Reading an antibody interface with a bacterial DNA ligase

The target, from a bacterial DNA ligase and possibly a single domain of it: MNINDLGKELRRMYDDGKVRKEQVAMIHLFAIKYADEIIMQDEKQNRVFEQILRYAELNNSYKTELSKGLKLASYVEIKKDI

The starting antibody Fv: VH: EVQLVESGGGLVKPGGSLKLSCTASGFTFSEESFSWVRQTPEKRLEWVAFILAENDNKYYPDTVKGRFTISRDNAENTLYLQMSSLKSEDTAIYYCARGKIFRRAYWGLGTTLTVSS VL: DIQMTQSPSSLSASLGGRVTITCKASQDIDGLLAWYQHKPGKGPRLLIHYAFLLEPGIPSRFSGSGSGRDYSFSISNLEPEDVATYYCLQLGQRMSFGAGTKLELK

The two are predicted to dock like this:
């Protein structure tokens, strides 16, 4: 997936979480699910996060939550398809 | 028991082509991501291909992009590396590995490619 | 691309001793670093991920630490089975390995 595709997917997961008030949790799950694709982008990690959020039309302050989610990928695996 | 067995290595002249195979058992093949990683004669490790689970997105370093293609056959539980336009710098032991790039815990024993005149 | 400088290139140590290997990244990699062991005739073995998290089944005499650009890997109470080459791997941007450290026993 390119960065535009990742941004669209983050938007989808974020919006899916709204009905359960889980928007930030879905940002974390996005970063866990797509950790390998995020790392494999040919760009600095901070720049990748900024571009993902721009395409997702989400506040740049969520960059911190993407970074936390990426680190969580070292601790957890996603059990359920999302 | 998880097993990964590489095959198809050999001696090839510069400019030649070769296809490596990695046959897998002991897990659900279609649910896993895979890598090809090589060890050069200088004992350096280099990743050369990565394929994601389910969506089959593929990644390559610039050194092999356009010359190497990773693929899988889920029906045969087999990972492939198609190599073309081979150079002497491609001489290495090639390993297949299972897992996300964070936790590639299962590796084969390798197959040797020699590119020489 | 992120370059990894691994030191030393080789070292020799006594059984029961302690060794430390370092890797320095050309950029901040925010702890996204792994350590691998490699023995001839075998595939690489993942020892540590996320700079300090031991893989299941890896003895606690292996440890990792560091942050930013600077990372360390240590083996305490060296055993004969620890004779190997050790590599760091950065995951901050794509993948690149350190040049490796060959560990031998005196």
């Amino acid at each position: 997936m390119n960065i535009n595709d990742l941004g669209k997917e983050l938007r989808r997961m974020y919006d899916d979480g709204k009905v359960r008030k889980e928007q930030v949790a879905m940002i974390h799950l996005f970063a866990i699910k797509y950790a390998d694709e995020i790392i494999m982008q040919d760009e600095k990690q901070n720049r990748v996060f900024e571009q993902i959020l721009r395409y997702a039309e989400l506040n740049n302050s969520y960059k911190t939550e993407l970074s936390k989610g990426l680190k969580l990928a070292s601790y957890v695996e996603i059990k359920k398809d999302i | 028991e998880v097993q990964l067995v590489e095959s198809g290595g050999g001696l090839v002249k510069p400019g030649g082509s070769l296809k490596l195979s990695c046959t897998a058992s002991g897990f659900t093949f279609s649910e896993e991501s895979f890598s090809w990683v090589r060890q050069t004669p200088e004992k350096r490790l280099e990743w050369v291909a990565f394929i994601l689970a389910e969506n089959d997105n593929k990644y390559y370093p610039d050194t092999v992009k356009g010359r190497f293609t990773i693929s899988r056959d889920n029906a045969e539980n087999t990972l492939y590396l198609q190599m073309s336009s081979l150079k002497s710098e491609d001489t290495a032991i090639y390993y297949c590995a299972r897992g996300k790039i964070f936790r590639r815990a299962y590796w084969g024993l390798g197959t040797t490619l020699t590119v020489s005149s | 691309d992120i370059q990894m400088t691994q030191s030393p290139s080789s070292l020799s140590a006594s059984l029961g001793g302690r060794v430390t290997i370092t890797c320095k990244a050309s950029q901040d990699i925010d702890g996204l670093l792994a350590w691998y062991q490699h023995k001839p005739g075998k595939g690489p073995r993942l020892l540590i991920h996320y700079a300090f998290l031991l893989e299941p089944g890896i003895p606690s005499r292996f440890s990792g630490s560091g942050s930013g650009r600077d990372y360390s890997f240590s083996i305490s109470n060296l055993e004969p089975e620890d004779v190997a080459t050790y590599y760091c791997l950065q995951l901050g941007q794509r993948m690149s390995f350190g040049a490796g450290t060959k560990l031998e026993l005196k």

The site is largely helical. The heavy chain meets the acidic D36 and E37 and the hydrophobic I39 and M40, while the light chain reaches I39 to E43 and the helix bearing K71, S74 and Y75. Binder residues carry H: or L: for heavy or light and are numbered sequentially along each chain; target residues have no prefix.

All structures and changes in binding here come from prediction, and none from measurement. Each variant is built on and compared with the best design so far, the template.

1. Suppose we can only afford variants that improve predicted binding. Does H:N57D + H:Y59L + H:R103A qualify? In CDR-H2, H:N57 and H:Y59 hydrogen bond to E37, and the tyrosine also bonds to the M1 backbone and rests on M40. H:R103 has no lasting contact. It doesn't qualify; predicted binding falls steeply. Leucine keeps only M40, and aspartate turns to the M1 backbone. Removing hydrogen-bond donors beside the acidic E37 while adding a negative charge is the likely cost.

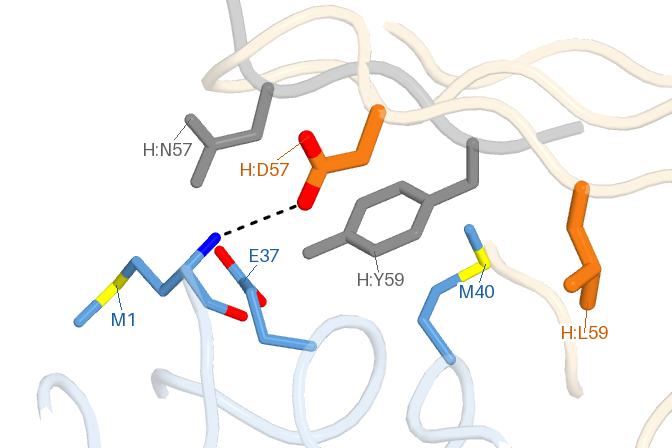
H:Y59L and H:N57D near M1, E37 and M40, with old side chains gray, new ones orange and target residues blue. In every panel, a dashed line is a polar contact in that particular model; the description keeps to bonds found in a majority of the models.

2. Is predicted binding gained or reduced with H:Y59V + H:K100A + L:G92S? H:Y59 spans M1, E37 and M40, whereas H:K100 only grazes D36 and L:G92 grazes Q45. Reduced, the prediction says. The latter two positions stay marginal, but valine reaches only M40, and H:N57 loses its bond to E37. Again the missing tyrosine hydroxyl is a plausible cause.

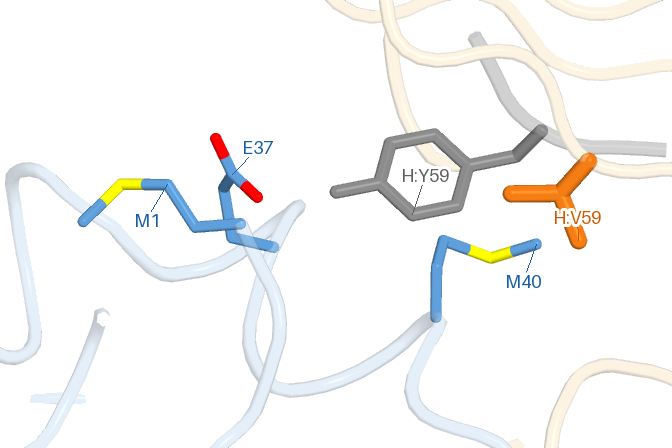
H:Y59V with M1, E37 and M40.

3. How is H:L52A + H:K58T + L:R94G expected to bind compared with the template? H:L52 lies against E37, and H:K58 is out of contact. L:R94, in CDR-L3, makes a backbone-to-backbone hydrogen bond with I39 and leans on M40 and D42. The variant is predicted to bind more weakly. Alanine scarcely reaches E37, and glycine keeps only a trace of contact with I39. Glycine could make the same backbone bond, so its loss suggests that the arginine side chain helps seat the loop.

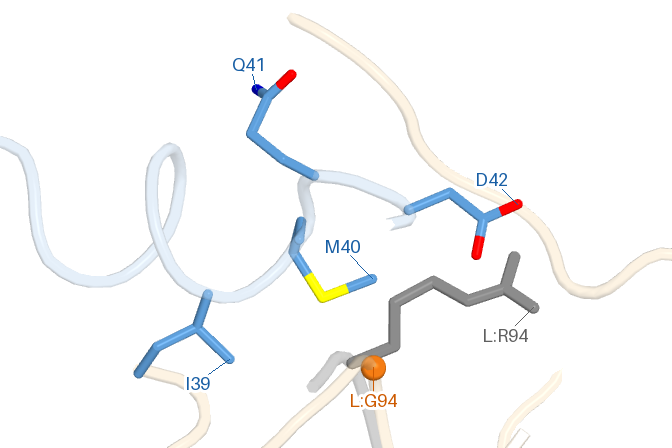
L:R94G with I39, M40, Q41 and D42.

4. If we introduce L:L91V, where the CDR-L3 leucine just brushes I39, what happens to binding? Predicted binding stays put. Valine brushes I39 too. Elsewhere, L:H49 gains a bond to the S74 backbone and H:F102 loses contact with I39. So slight a contact apparently tolerates a shorter side chain, and the template stands.

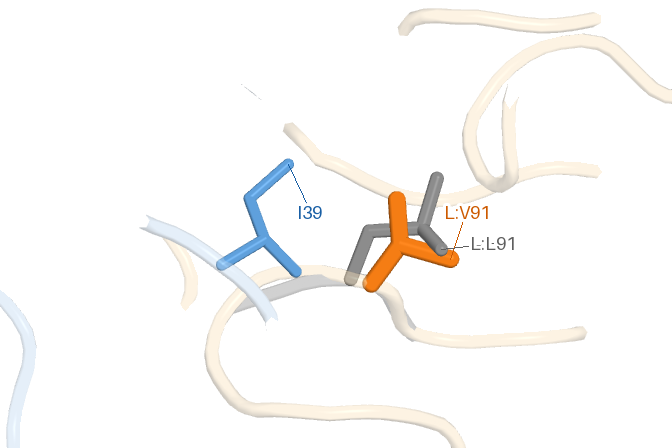
L:L91V beside I39.

5. Is H:Y59M + H:I101H + L:G92Q predicted to bind better or worse than the template? Besides the bonds of H:Y59 and the faint Q45 contact of L:G92, this involves H:I101 in CDR-H3, which touches D36, I39 and M40 and bonds to D36 through its backbone. Worse, by prediction. Methionine retains only M40. Histidine keeps the backbone bond but moves to I32 and A73. Glutamine adds hydrogen bonds to Q45, which seem not to repay the losses.

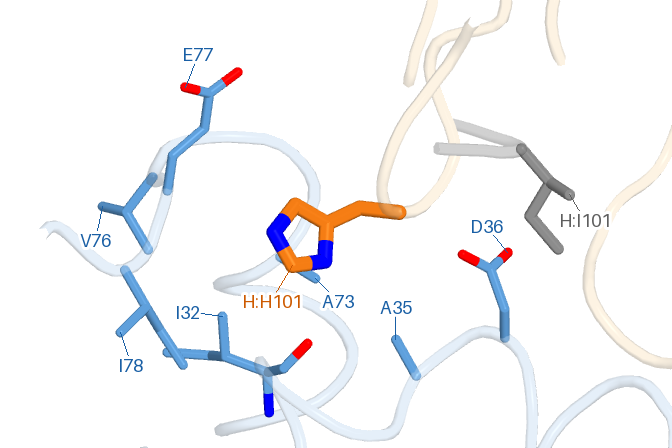
H:I101H with I32, A35, D36 and A73, the old binder overlaid on the new pose.

6. Does H:L52S improve modelled recognition of the target? This CDR-H2 leucine sits against E37. Yes, predicted recognition improves, and this becomes the template. Serine hydrogen bonds to E37, while H:N55 and H:Y59 give up their bonds to it. H:E54 settles against K33 and Y34, and H:N57 bonds to the M1 backbone. A lone mutation can take the credit: a small hydroxyl probably suits a carboxylate better than a bulky hydrocarbon does.

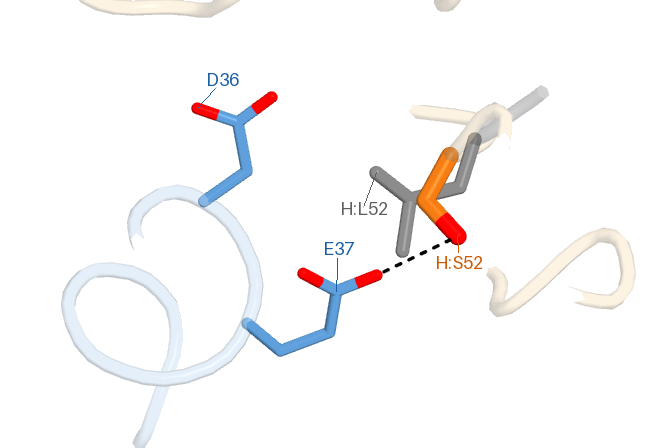
H:L52S with D36 and E37.

7. With room only for improvements, do we keep H:I101F + L:L53W? H:I101 holds D36 and M40, and L:L53 in CDR-L2 rests on Y75. We don't; predicted binding goes down. Tryptophan keeps Y75 and adds a hydrogen bond to it. Phenylalanine shifts to A35, I39 and A73, losing M40 and the backbone bond to D36. The ring may be too large to sit where isoleucine does.

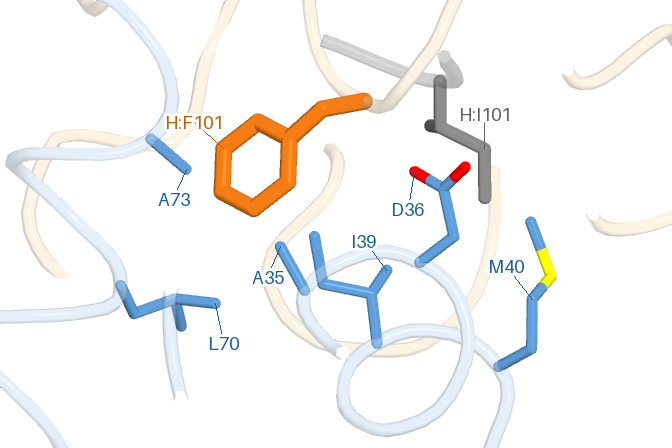
H:I101F among A35, D36, I39, M40 and A73.

8. Do we gain or lose predicted binding with H:Y59H + L:L91H? H:Y59 now bonds to the M1 backbone and lies against E37 and M40; L:L91 skims I39. We lose it, in the model. H:H59 keeps M40 and bonds to E37, but the M1 bond goes, as does the bond from H:S52 to E37. L:H91 stays peripheral. A shorter polar ring seems to do only part of the tyrosine's job.

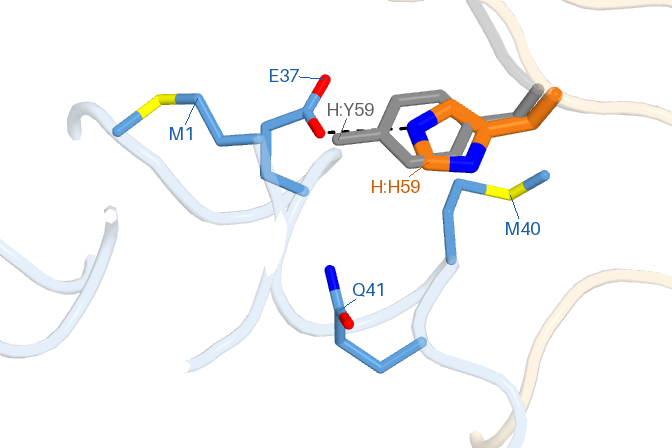
H:Y59H with M1, E37, M40 and Q41.

9. How would you describe the binding of H:K100Y + L:L32V against the template's? H:K100 now lies against D36, and L:L32 in CDR-L1 lightly touches I39, Q45 and L70. It is predicted to be weaker. Tyrosine keeps D36 and bonds to the I32 backbone, but valine loses touch with the target. H:I101 also leaves M40, and H:F102 leaves L70. Thinner hydrophobic packing may be responsible, or the loss of a positive charge near D36.

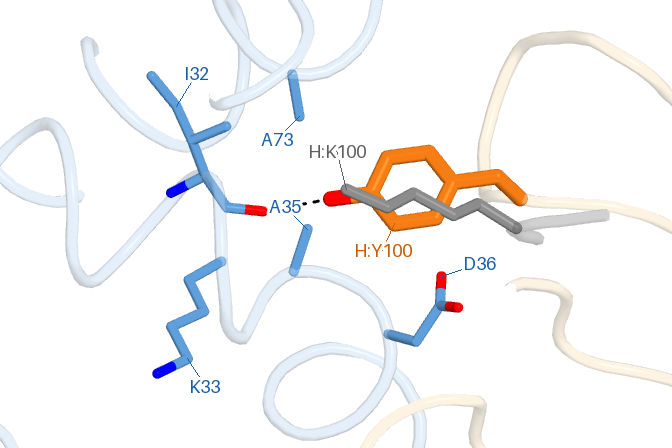
H:K100Y with I32, K33, A35 and D36.

10. What happens to binding if we make H:Y59I + L:L53I? The tyrosine contacts M1, E37 and M40, and the leucine contacts Y75. Predicted binding decreases sharply. L:I53 still meets Y75, whereas H:I59 keeps only M40, and H:N57 comes away from E37. Suspicion falls on H:59, where hydrophobic contact alone appears insufficient.

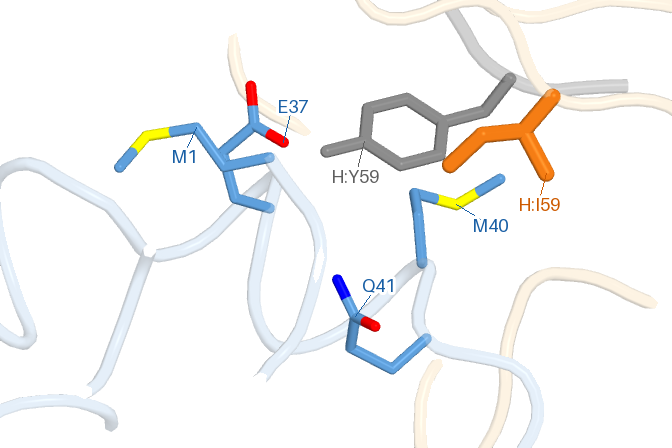
H:Y59I with M1, E37, M40 and Q41.

11. Is H:F50N + H:I101Y + L:D30A expected to be a better or worse binder than the template? H:F50 and H:I101 both cover D36 and M40, and L:D30 forms a salt bridge with K71. It is predicted to be far worse. Asparagine loses D36, and alanine cannot make the salt bridge. Tyrosine keeps the backbone bond to D36 but trades M40 for I32, A35, A73 and E77. Any of these changes could contribute.

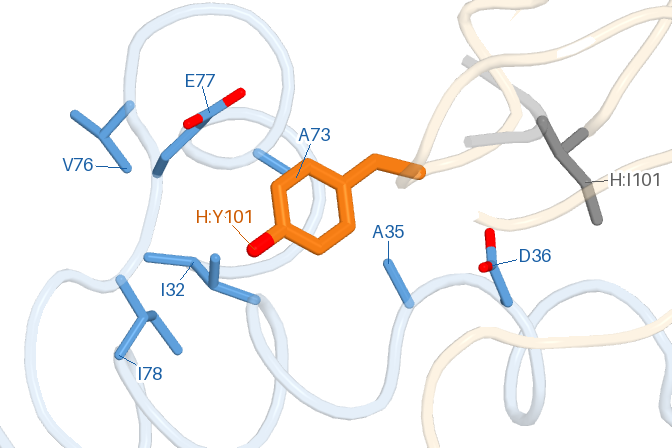
H:I101Y with I32, A35, A73 and E77, the old binder overlaid on the new pose.

12. In the model, is the target better recognized with H:S52G + L:F52S + L:L53P? H:S52 bonds to E37; L:L53 rests on Y75, which L:F52 only grazes. No, predicted recognition worsens. Glycine and the new serine make no lasting contact. Proline still meets Y75, but L:Y50 loses S74. This fits the idea that H:52 needs its hydroxyl and that smallness is not enough, though proline may also disturb CDR-L2.

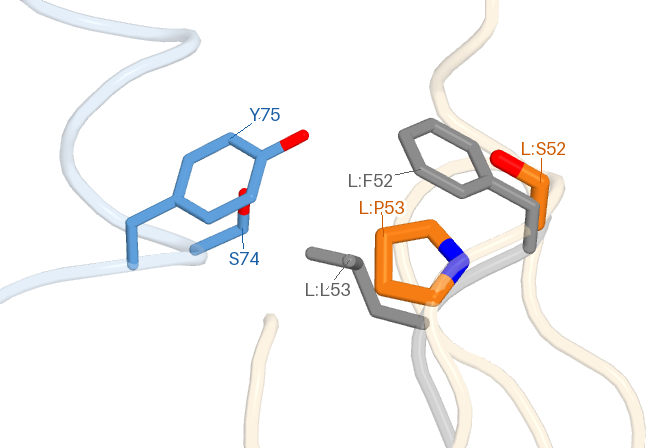
L:L53P and L:F52S near S74 and Y75.

13. Does L:L91V earn a place in our budget now, on the template carrying H:S52? The leucine still only skims I39. It doesn't; predicted binding is flat. Valine makes the same faint contact and nothing else shifts, so this position seems indifferent between the two.

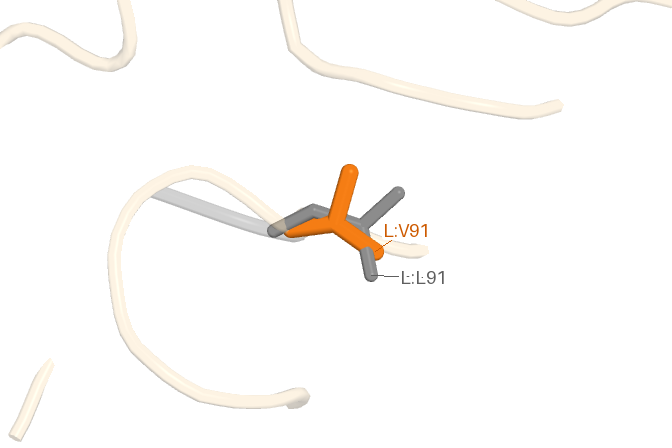
L:L91V, with no target residue near enough to draw.

14. Is computed binding gained or reduced with H:I101L + H:F102L? H:I101 holds D36 and M40, and its neighbor H:F102 lies among A35, I39, L70 and A73. Gained, by prediction, and both mutations enter the template. H:L101 keeps the backbone bond to D36 and covers D36, I39 and M40, while H:L102 touches just I39 and A73. L:R94 gains a salt bridge with D42. The leucines may fit this hydrophobic patch better as a pair; we cannot credit either alone.

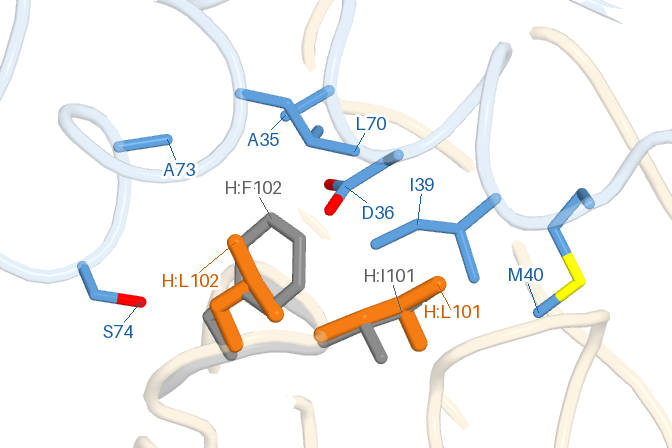
H:I101L and H:F102L among D36, I39, M40, L70 and A73.

15. How does H:A105D + L:L32F + L:G92Y compare with the template? H:A105 is away from the target, L:L32 brushes Q45 and L70, and L:G92 brushes Q45. It is predicted to bind about as well, so the template stays. Phenylalanine settles against L70 and K71, tyrosine lies against Q45 and bonds to it through its backbone, and aspartate touches nothing. H:S33 loses a bond to D36. The contacts do not clearly explain why the additions bring no gain.

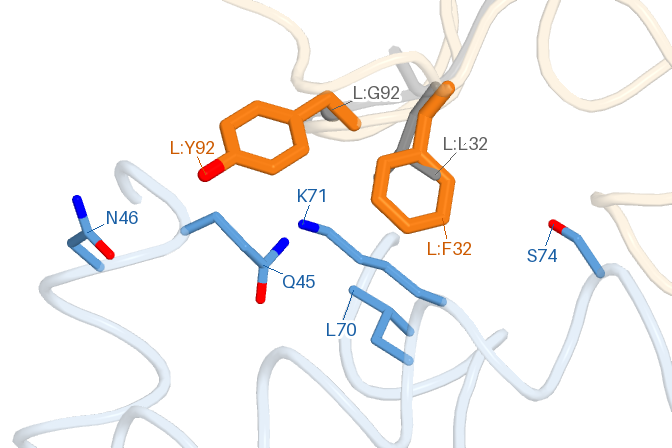
L:L32F and L:G92Y near Q45, L70 and K71.

16. Say we introduce H:L101F + H:L102S, replacing the leucines that together cover D36, I39, M40 and A73. What happens to binding? Predicted binding drops a long way. Neither new residue holds a lasting contact, although H:R103 and H:R104 form salt bridges with E77. One side chain is probably too bulky and the other too small and polar, and charge pairs nearby do not appear to compensate.

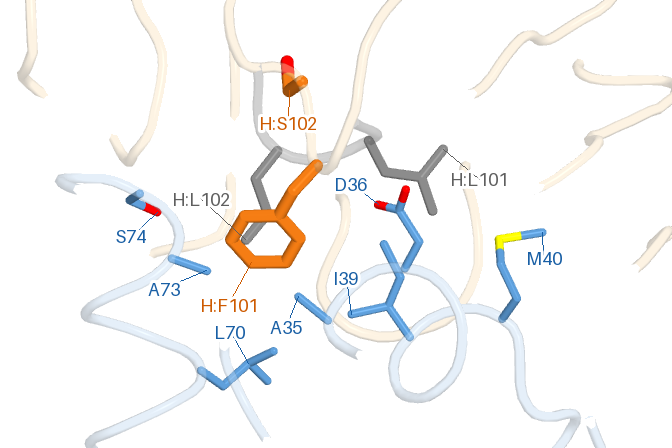
H:L101F and H:L102S with D36, I39, M40 and A73.

17. Would H:N55D + H:G99M + L:L32F be predicted to bind better or worse than the template? Neither H:N55 nor H:G99 holds the target, and L:L32 brushes Q45 and L70. Better, the model predicts, and all three are carried forward. Phenylalanine again lies against L70 and K71, methionine grazes D36, and aspartate makes no contact. H:L102 adds L70 and a backbone bond to S74, and H:Y59 regains its bond to E37. Since L:L32F also appears in a neutral variant, its partners may matter, perhaps with methionine shaping CDR-H3.

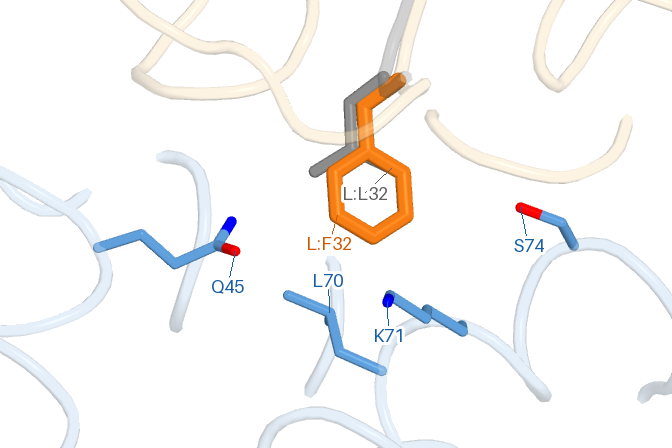
L:L32F with Q45, L70, K71 and S74.

18. Does H:F50L + H:Y59K + H:K100N improve modelled recognition? H:F50 covers D36 and M40, H:Y59 bonds to M1 and E37 while touching M40, and H:K100 grazes D36. No, predicted recognition is much worse. Leucine and lysine each keep only M40, and asparagine stays marginal. Despite its charge, lysine does not pair with E37. The two rings probably provide a shape that these replacements cannot.

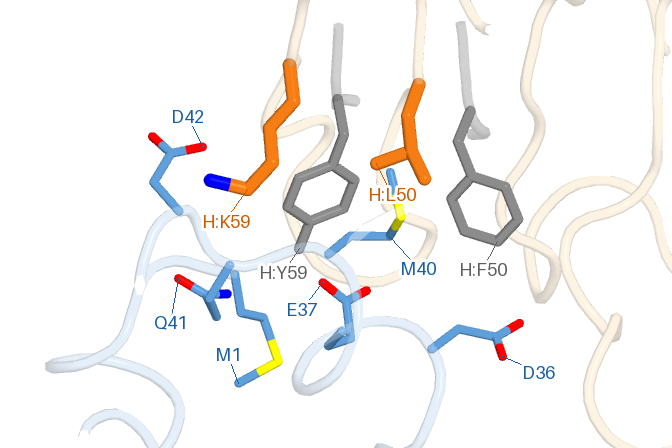
H:Y59K and H:F50L with M1, D36, E37 and M40.

The best design is variant 17, which carries H:L52S + H:N55D + H:G99M + H:I101L + H:F102L + L:L32F. It is predicted to bind far better than the start, with a confidently modelled interface.

Its sequence: VH: EVQLVESGGGLVKPGGSLKLSCTASGFTFSEESFSWVRQTPEKRLEWVAFISAEDDNKYYPDTVKGRFTISRDNAENTLYLQMSSLKSEDTAIYYCARMKLLRRAYWGLGTTLTVSS VL: DIQMTQSPSSLSASLGGRVTITCKASQDIDGFLAWYQHKPGKGPRLLIHYAFLLEPGIPSRFSGSGSGRDYSFSISNLEPEDVATYYCLQLGQRMSFGAGTKLELK

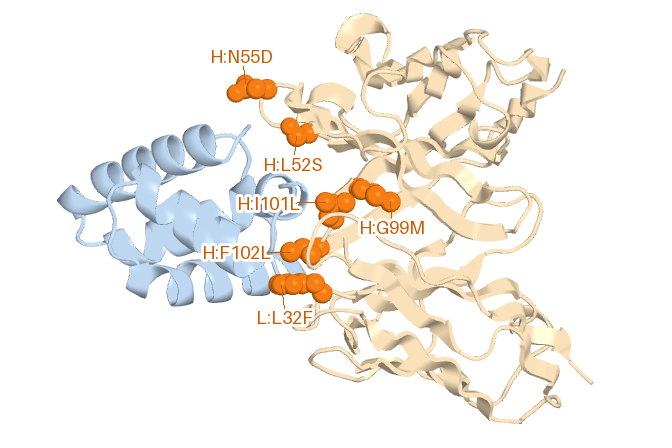
The final complex, target pale blue and binder pale orange, with side chains that differ from the start as orange spheres.

So what does this target want? At I39, M40, L70 and A73, the predictions favor medium-sized aliphatic side chains: leucines at H:101 and H:102, with backbone bonds to D36 and S74. Around E37 and M1 they favor neutral hydrogen-bond donors, namely serine at H:52, asparagine at H:57 and tyrosine at H:59. The serine is the only gain traced to a single mutation.

They also favor keeping H:F50 over D36 and M40, L:R94 along I39 to D42, and the acidic L:D30 opposite K71. Phenylalanine at L:32 fits against L70 and K71, though its own benefit is unproven, and L:91 accepts leucine or valine.

Avoid replacing H:Y59 or putting a ring at H:101. Every such variant is predicted to bind less well, though each carries other mutations too. Above all, the predictions argue against trading the contacts at D36 to M40 for new ones at the edges of the site.